The target is a DUF424 domain-containing protein from the archaeal family Methanomicrobiaceae. Its binding site takes in several strands, the loops beside them and a short helical stretch, and the binder is a nanobody of 124 residues. Nothing here rests on measurement: every structure and outcome is a computed prediction.

Target sequence: MYLKIHRIPGTGGIVAVCDRDLLNRTLRHGEMEICVSETFYGTGEAGRDEVVKALKSAGNINLIGKQAVSVAIECGVLAEGAYILIDGVPHAQIYQA

Starting nanobody: QVQLQESGGGLVQAGGSLRLSCAASGRTDSINQIGWFRQAPGKEREFVATVIFLEHIKVYADFVKGRFTLSRDNAKNMVYLQMNSLKPEDTAVYYCGARVVYDYEYDPAAMDYWGQGTQVTVSS

In silico complex, binder last:
Amino acid sequence: MYLKIHRIPGTGGIVAVCDRDLLNRTLRHGEMEICVSETFYGTGEAGRDEVVKALKSAGNINLIGKQAVSVAIECGVLAEGAYILIDGVPHAQIYQA
Amino acid sequence: QVQLQESGGGLVQAGGSLRLSCAASGRTDSINQIGWFRQAPGKEREFVATVIFLEHIKVYADFVKGRFTLSRDNAKNMVYLQMNSLKPEDTAVYYCGARVVYDYEYDPAAMDYWGQGTQVTVSS
């Protein structure tokens, strides 16, 4: 998985996680195109433990891909079924206060 | 040039709801972000919520605590802020701001275009 942490004051930061095979792909959601961009998701590979640590410390979480969503469900930051499908790909945005 | 117009403000009792709309016109293909900001009397304008267009990423300020929901229509020219469980401290003028630079800056000083604002007043 790719992991990037965006540190923005007043937001608690953003943790972005995507599956490796999705990076730089464009997915269709209705009339919108959604880019799995390197700028947002990064090119830094991370293992499951590193991803779990990042997810538990973030105020804003953005996940795309089966593996990314599965890790978030397994570690308890995302409820089962609390994701949508974009072009058949699981996607979730989580806002932790 | 980009023009922004807010609507949907008004007077509501505490616990009530309002839906704000931001309509963008002009060179809307140049917009990379539309965000909501608010300014209470005697205070500086502060970030509320934003959507980054390319990845469709929504970011909320910590004080929102799940009470506000940002949405964007498929035409890419409208951004909505659904405000629920409103409190008297949410009383402010609400502005939408647009940024034409692709990045993740949410500071009011980074916005390139502003709407005129819409008043939200929450009575106790």
């Amino acid at each position: 998985m790719y992991l990037k942490i965006h540190r923005i004051p007043g937001t608690g930061g953003i943790v972005a996680v995507c599956d490796r095979d999705l990076l730089n792909r464009t997915l269709r959601h209705g009339e919108m195109e959604i880019c799995v961009s390197e700028t947002f998701y990064g090119t830094g590979e991370a293992g499951r433990d590193e991803v779990v640590k990042a997810l538990k410390s973030a105020g804003n979480i953005n996940l795309i891909g089966k593996q990314a969503v599965s890790v978030a469900i397994e570690c308890g930051v995302l409820a089962e079924g609390a994701y949508i499908l974009i072009d058949g790909v699981p996607h979730a945005q989580i806002y932790q206060a | 040039q980009v023009q922004l117009q807010e609507s949907g403000g008004g007077l509501v009792q505490a616990g009530g709801s309002l839906r704000l709309s931001c309509a963008a016109s002009g060179r809307t293909d140049s917009i990379n972000q539309i965000g909501w900001f608010r300014q209470a009397p005697g205070k500086e304008r502060e970030f509320v919520a934003t959507v980054i267009f390319l990845e469709h990423i929504k970011v909320y300020a910590d004080f929102v605590k799940g009470r506000f929901t940002l949405s964007r229509d498929n035409a890419k020219n409208m951004v909505y802020l659904q405000m629920n469980s409103l409190k008297p401290e949410d009383t402010a003028v609400y502005y939408c701001g647009a940024r034409v630079v692709y990045d993740y800056e949410y500071d009011p000083a980074a916005m390139d275009y502003w709407g005129q604002g819409t008043q939200v007043t929450v009575s106790s």

Numbering runs sequentially along each chain, with no antibody scheme. In the starting model, the binder's CDR2 lies against target M32, I34, C35, S37 and F40, while CDR3 tyrosines and a few framework residues add further contacts. Each trial makes substitutions in the incumbent, the best binder so far, and is compared with it.

## Trial 1: position 55

Is E55->Y a predicted upgrade over the incumbent? No, it is a downgrade. In CDR2, E55 hydrogen-bonds to target S37 and rests against target F40. With tyrosine there, the binder has no reliable placement. The ring may be too bulky for a spot suited to a flexible polar side chain.

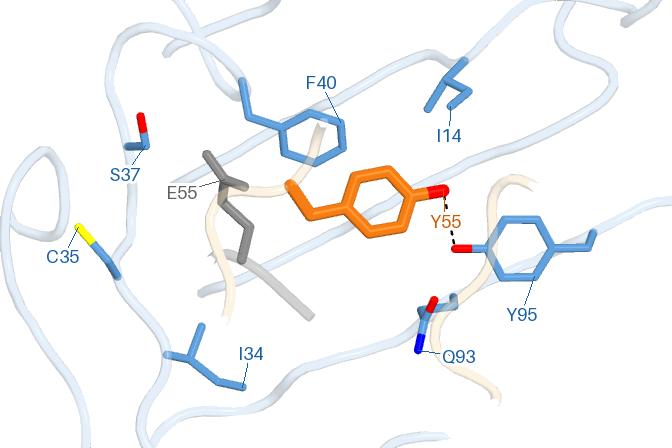
E55->Y near target C35, S37 and F40, with the old side chain gray, the new one orange and target residues blue. These views use one predicted model apiece and draw its polar contacts as dashes; only those that persist from model to model count as bonds in the text.

## Trial 2: positions 55 and 102

With E55->Q + Y102->T, would the binder hold the target more firmly? Yes, more firmly, the prediction says. Q55 gives up the hydrogen bond to target S37 and only grazes that region, while T102 in CDR3 loses the tyrosine's contact with target T39. The pose shifts: binder H56 bonds to target H91, and binder Y106 moves from target I8 to F40. Neither substitution can claim the gain alone, and both are carried forward.

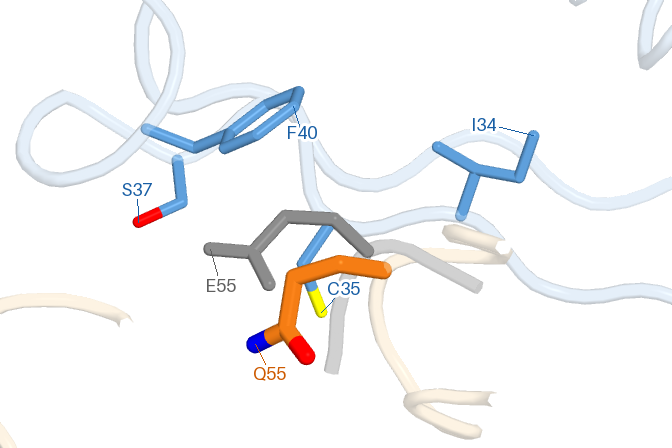
E55->Q beside target I34, C35, S37 and F40.

## Trial 3: positions 106 and 107

Does Y106->Q + D107->R make the modelled association less stable? Yes, much less stable. In CDR3, Y106 lies against target F40, whereas D107 has no lasting contact. The variant finds no dependable pose. Losing the aromatic pairing is a plausible cause, but so is reversing the neighbouring charge.

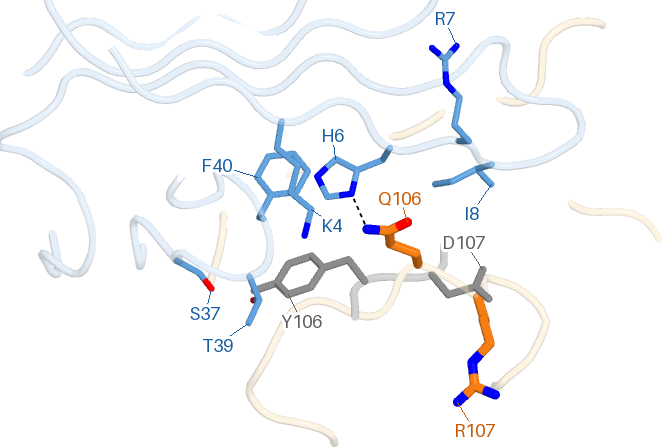
Y106->Q + D107->R near target R7, I8, T39 and F40.

## Trial 4: positions 53 and 102

Which is predicted to bind more tightly, the F53->L + T102->Y variant or the incumbent? The incumbent, by a wide margin. Neither F53 in CDR2 nor T102 touches the target steadily, yet the variant cannot be placed with confidence. Contacts do not explain this; a change in loop shape might.

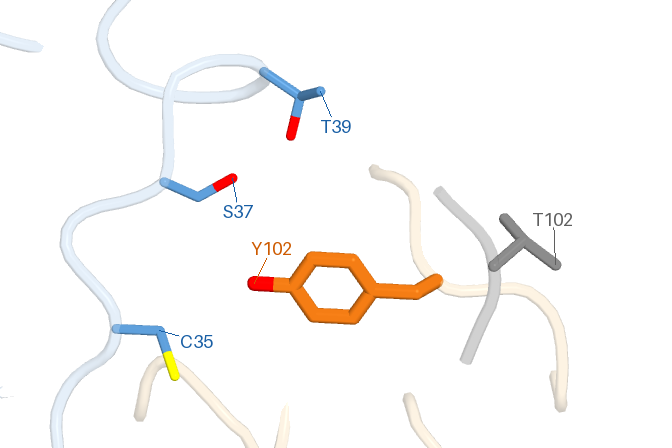
T102->Y laid onto the earlier design's pose, near target C35, S37 and T39.

## Trial 5: positions 53, 103 and 106

Does F53->S + D103->S + Y106->S help or hurt predicted binding? It hurts badly. Of the three, only Y106 makes a real contact, with target F40; D103 in CDR3 just brushes target T39. With the serines, no clear pose emerges. Removing two rings may cost both interface packing and internal support.

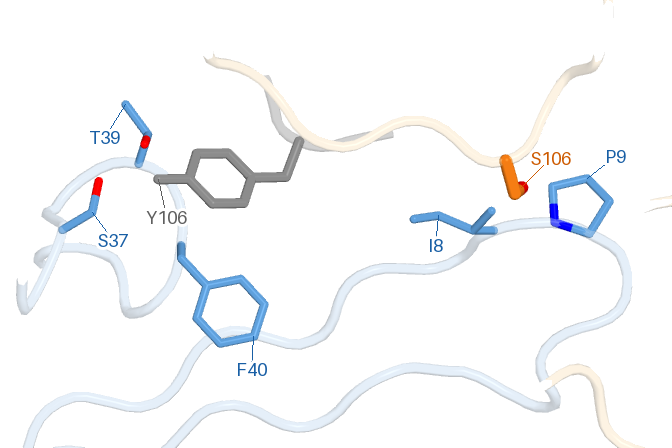
Y106->S laid onto the earlier design's pose, near target I8, T39 and F40.

## Trial 6: position 52

Following I52->W, how does the binder compare with the incumbent? It is expected to bind worse. I52 in CDR2 has no regular target partner, and the tryptophan leaves the docking uncertain. Perhaps the loops, as they stand in this design, cannot accommodate so large a ring.

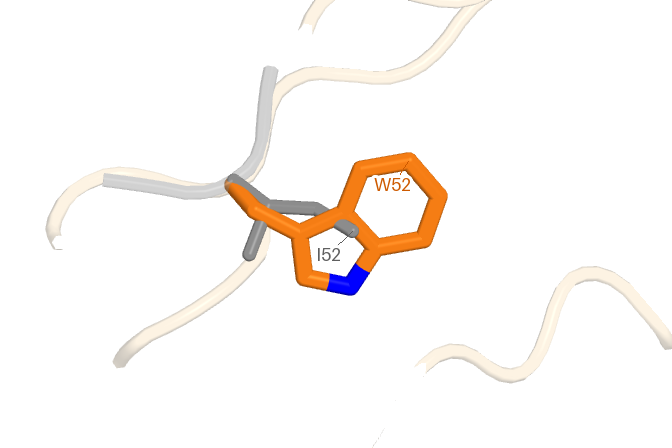
I52->W, with no target residue close enough to be drawn.

## Trial 7: position 104

Is Y104->L an upgrade in predicted binding? No, it is a downgrade. Y104 in CDR3 only skims target T39, yet with leucine the pose becomes unreliable. So faint a contact hardly accounts for the loss, and the ring may be helping to position this version of the loop.

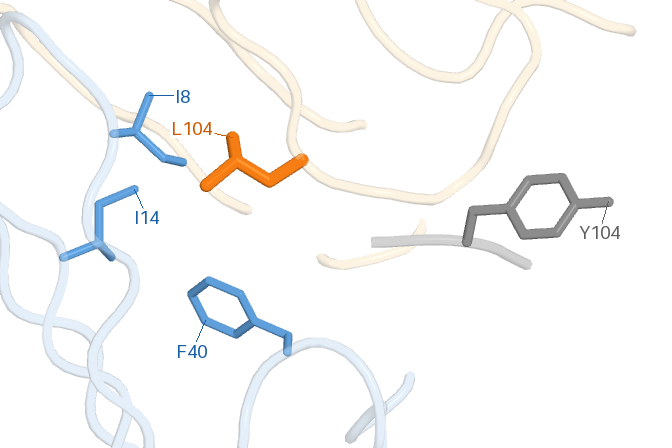
Y104->L laid onto the earlier design's pose, near target I8, I14 and F40.

## Trial 8: position 57

With I57->Q, would the modelled grip be firmer? No, about as firm as before. In CDR2, the glutamine keeps the isoleucine's contact with target F40, adds target I14 and hydrogen-bonds to target N62. Binder Q55 also bonds to target C35 and S37. However, binder H56, K58 and Y60 lose their bonds to target H91, Q93 and N60, respectively. The exchange seems to even out, and the incumbent stays.

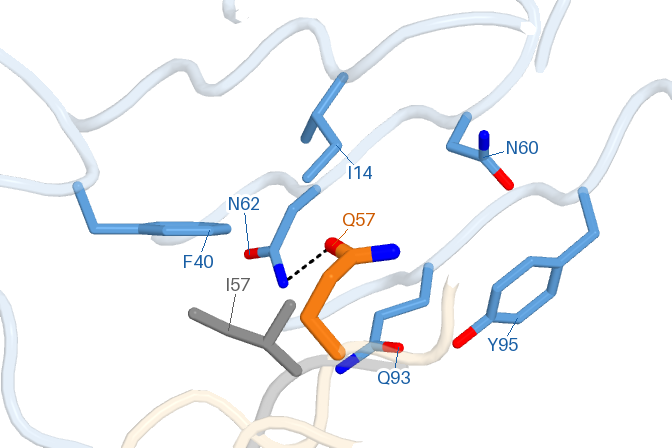
I57->Q among target I14, F40, N60 and N62.

## Trial 9: positions 57 and 101

Does I57->Q + V101->P destabilize the association? No, it is predicted to become more stable. Q57 makes the same contacts as in the previous trial, with the same hydrogen bonds traded away. The pose shifts, and binder framework residue F47 meets target I8.

Since Q57 alone is neutral, the proline appears to make the difference in this pairing. Neither valine nor proline holds a target contact here, so it may work by restricting the CDR3 backbone. Both substitutions are kept.

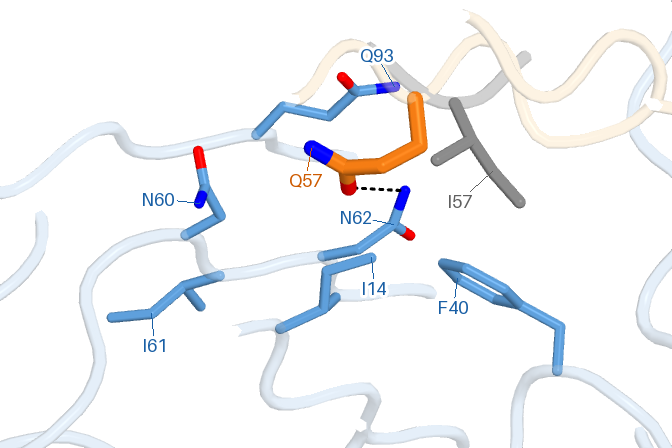
I57->Q beside target I14, F40, N62 and Q93.

## Trial 10: positions 103 and 104

Which should bind more tightly, the D103->Q + Y104->H variant or the incumbent? The incumbent, and by far in the prediction. Y104 now rests on target T39, while D103 has no steady partner. The variant has no trustworthy pose. A smaller, more polar ring and a lost negative charge arrive together, and either could unsettle CDR3.

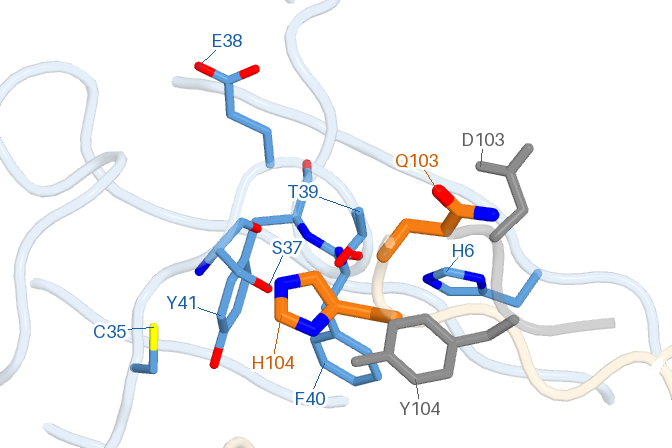
D103->Q + Y104->H laid onto the earlier design's pose, near target H6, T39 and F40.

## Trial 11: position 52

Does I52->P help or hurt the computed binding? It hurts greatly. In this incumbent, I52 leans on target F40; with proline, the binder never settles convincingly. Proline has less reach and no backbone NH, so it probably distorts the start of CDR2.

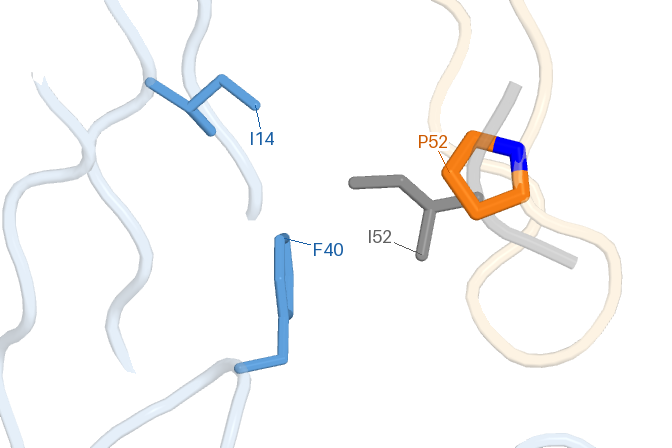
I52->P near target I14 and F40.

## Trial 12: position 33

Following Q33->N, how does the binder compare with the incumbent? It binds better in the model. This CDR1 position stays off the target with either amide, but binder Q55 gains contact with target Y41, and binder Y106 with target T39. The effect looks indirect, with the shorter side chain perhaps letting nearby loops adjust. N33 is carried forward.

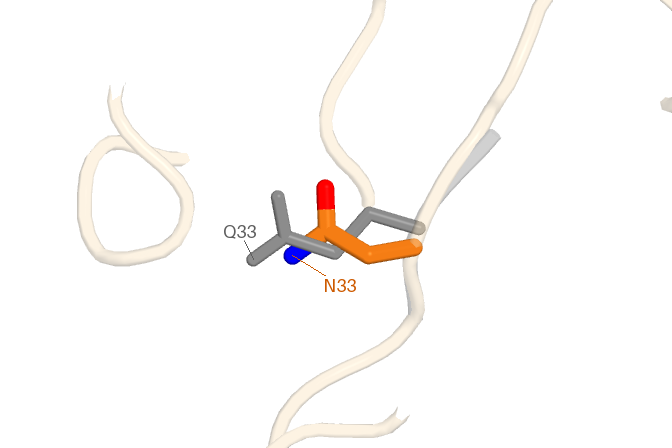
Q33->N, with no target residue near enough to be shown.

## Trial 13: positions 52, 57 and 59

Is I52->M + Q57->S + V59->F a predicted upgrade? No, it is a steep downgrade. M52 retains contact with target F40. S57 still bonds to target N62 but no longer reaches target I14 or F40. At CDR2 position 59, valine touches target I8, T11 and I14, whereas phenylalanine touches target I14, F40 and N60.

The pose shifts, and binder Q55 loses target C35 and Y41. The larger ring may push the binder out of register, though the three effects cannot be separated.

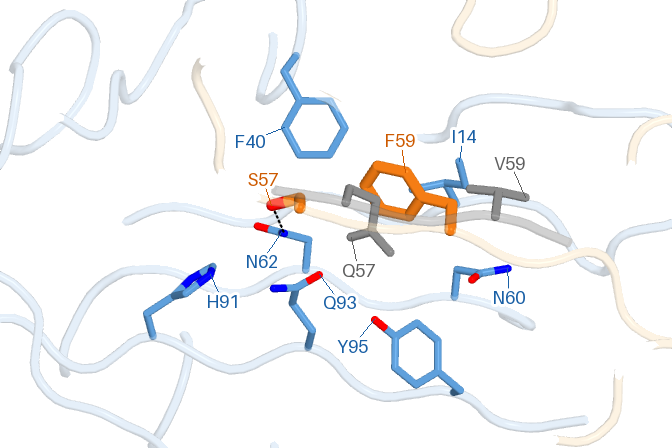
Q57->S + V59->F near target I14, F40, N60 and N62.

## Trial 14: positions 56, 59 and 103

With H56->Q + V59->L + D103->R, would the binder hold on more firmly? No, it is expected to hold far less firmly. H56 in CDR2 sits against target M32 and I34 and makes hydrogen bonds involving backbone atoms with target E33 and Q93. V59 meets target I8, T11 and I14, and D103 grazes target T39. The variant has no credible pose, perhaps because two well-fitted residues change along with a charge.

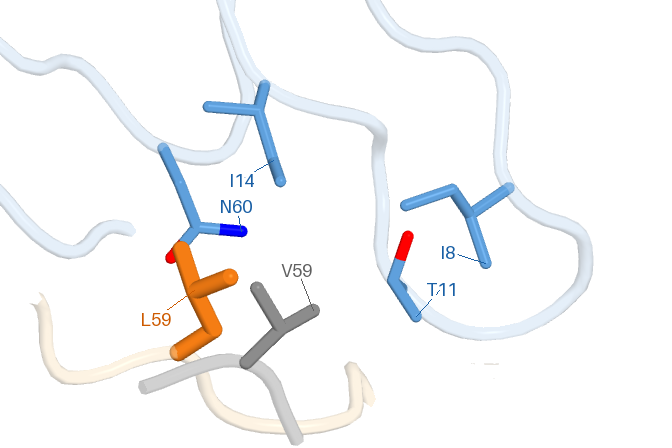
V59->L near target I8, T11, I14 and N60.

## Trial 15: positions 55 and 106

Does Q55->E + Y106->L make the association less stable? Yes, far less stable by prediction. E55 keeps target S37 and F40 but loses Y41 and the bonds to C35 and Q93. Glutamate, unlike glutamine, has no side-chain NH to offer a backbone carbonyl, which may explain the lost C35 bond. L106 touches target I8 in place of H6 and T39. Binder F47, I52 and H56 also shed contacts, and either substitution could be responsible.

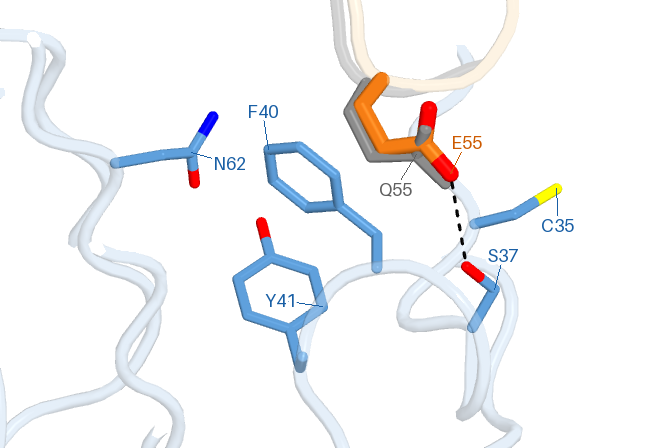
Q55->E beside target C35, S37, F40 and Y41.

## Trial 16: position 58

Which has the tighter modelled binding, the K58->N variant or the incumbent? The variant. K58 in CDR2 only brushes target N60 and Q93, and the asparagine brushes just N60. Elsewhere, the backbone of binder Q55 bonds to target N62 and binder Y104 meets target H6 and T39, while a few other contacts lapse. A shorter, uncharged side chain may let the loop seat better. N58 joins the incumbent.

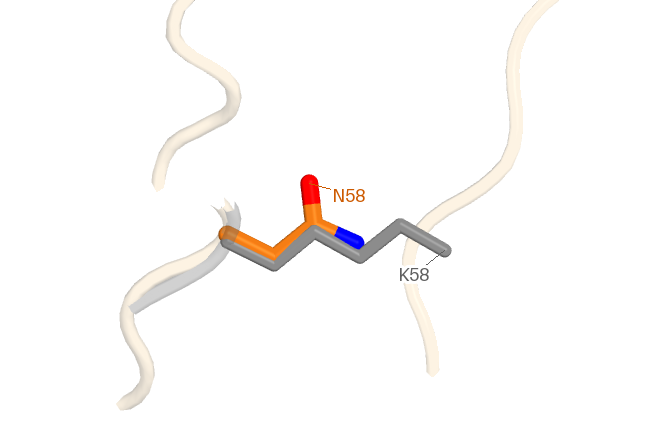
K58->N, with no target residue within drawing range.

## Trial 17: positions 52 and 104

Does I52->W + Y104->L help or hurt? It hurts predicted binding. W52 extends the isoleucine's contact with target F40 to I8 and I14, and binder D103 forms a salt bridge with target K4. But L104 gives up the tyrosine's contacts with target H6, T39 and F40. That loss may outweigh the broader hydrophobic packing.

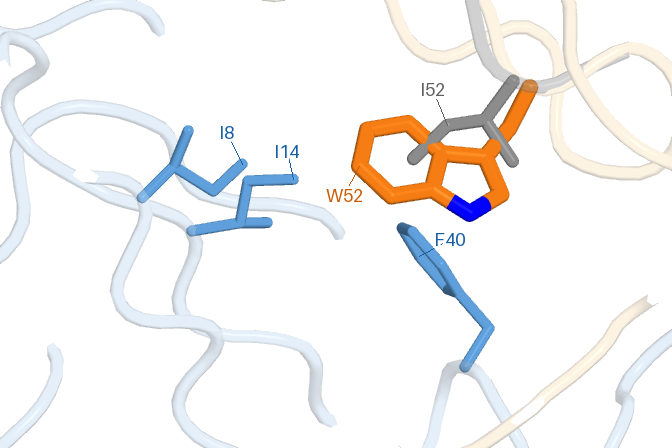
I52->W against target I8, I14 and F40.

## Trial 18: positions 52, 104 and 108

Following I52->W + Y104->L + P108->V, how does the binder compare with the incumbent? It is predicted to bind better. W52 again spans target I8, I14 and F40, and L104 again leaves the target. Binder E105 gains a salt bridge with target R7, although binder Q55 loses its bond to target N62 and binder H56 its contact with target I34.

Only P108->V distinguishes this variant from the previous one, yet neither residue at that CDR3 position holds a target contact. Removing the proline may free the loop to adapt to the other two substitutions. All three are kept.

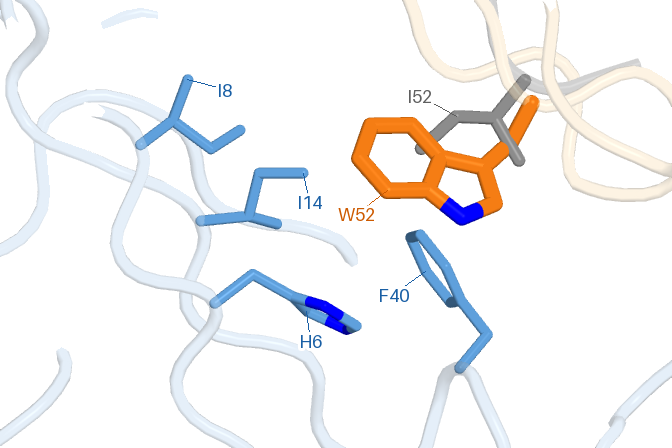
I52->W near target H6, I8, I14 and F40.

## What the target asks of a binder

The best design overall comes from trial 18. It carries Q33->N + I52->W + E55->Q + I57->Q + K58->N + V101->P + Y102->T + Y104->L + P108->V, and is predicted to bind far better than the start, with a confidently modelled interface.

Final nanobody: QVQLQESGGGLVQAGGSLRLSCAASGRTDSINNIGWFRQAPGKEREFVATVWFLQHQNVYADFVKGRFTLSRDNAKNMVYLQMNSLKPEDTAVYYCGARVPTDLEYDVAAMDYWGQGTQVTVSS

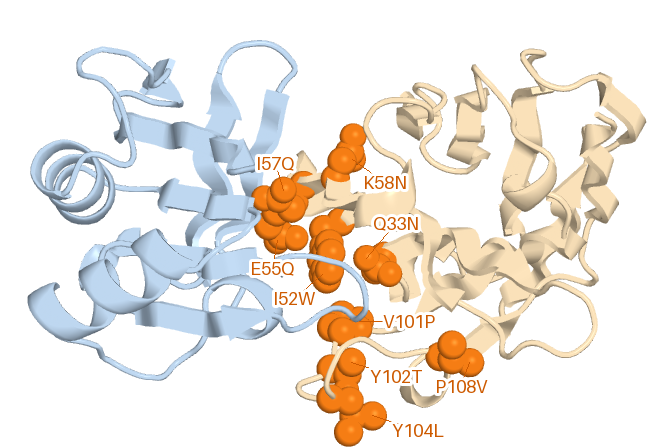
The whole final complex, with the target pale blue, the binder pale orange and side chains that differ from the start as orange spheres.

The predictions favor an interface led by CDR2. Target I8, I14 and F40 form a hydrophobic patch, covered by binder W52 with help from compact V59 and the aromatics F47 and Y106. Beside it, neutral amides suit the polar groups: binder Q55 bonds to target C35 and S37, and binder Q57 to target N62. Binder L54, H56 and D62 add bonds to the target's backbone at C35, E33 and G10. At the rim, the acidic binder residues D103 and E105 pair with target K4 and R7.

The models also favor short amides at binder positions 33 and 58 and, alongside Q57, proline at 101. W52 and L104 pay off only when V108 accompanies them, so the three are best treated as a set. The predictions argue against proline at 52 and tyrosine at 55. They also counsel caution in replacing binder F53, V59, D103 or Y106: every variant that does so fares far worse, though always with other substitutions present.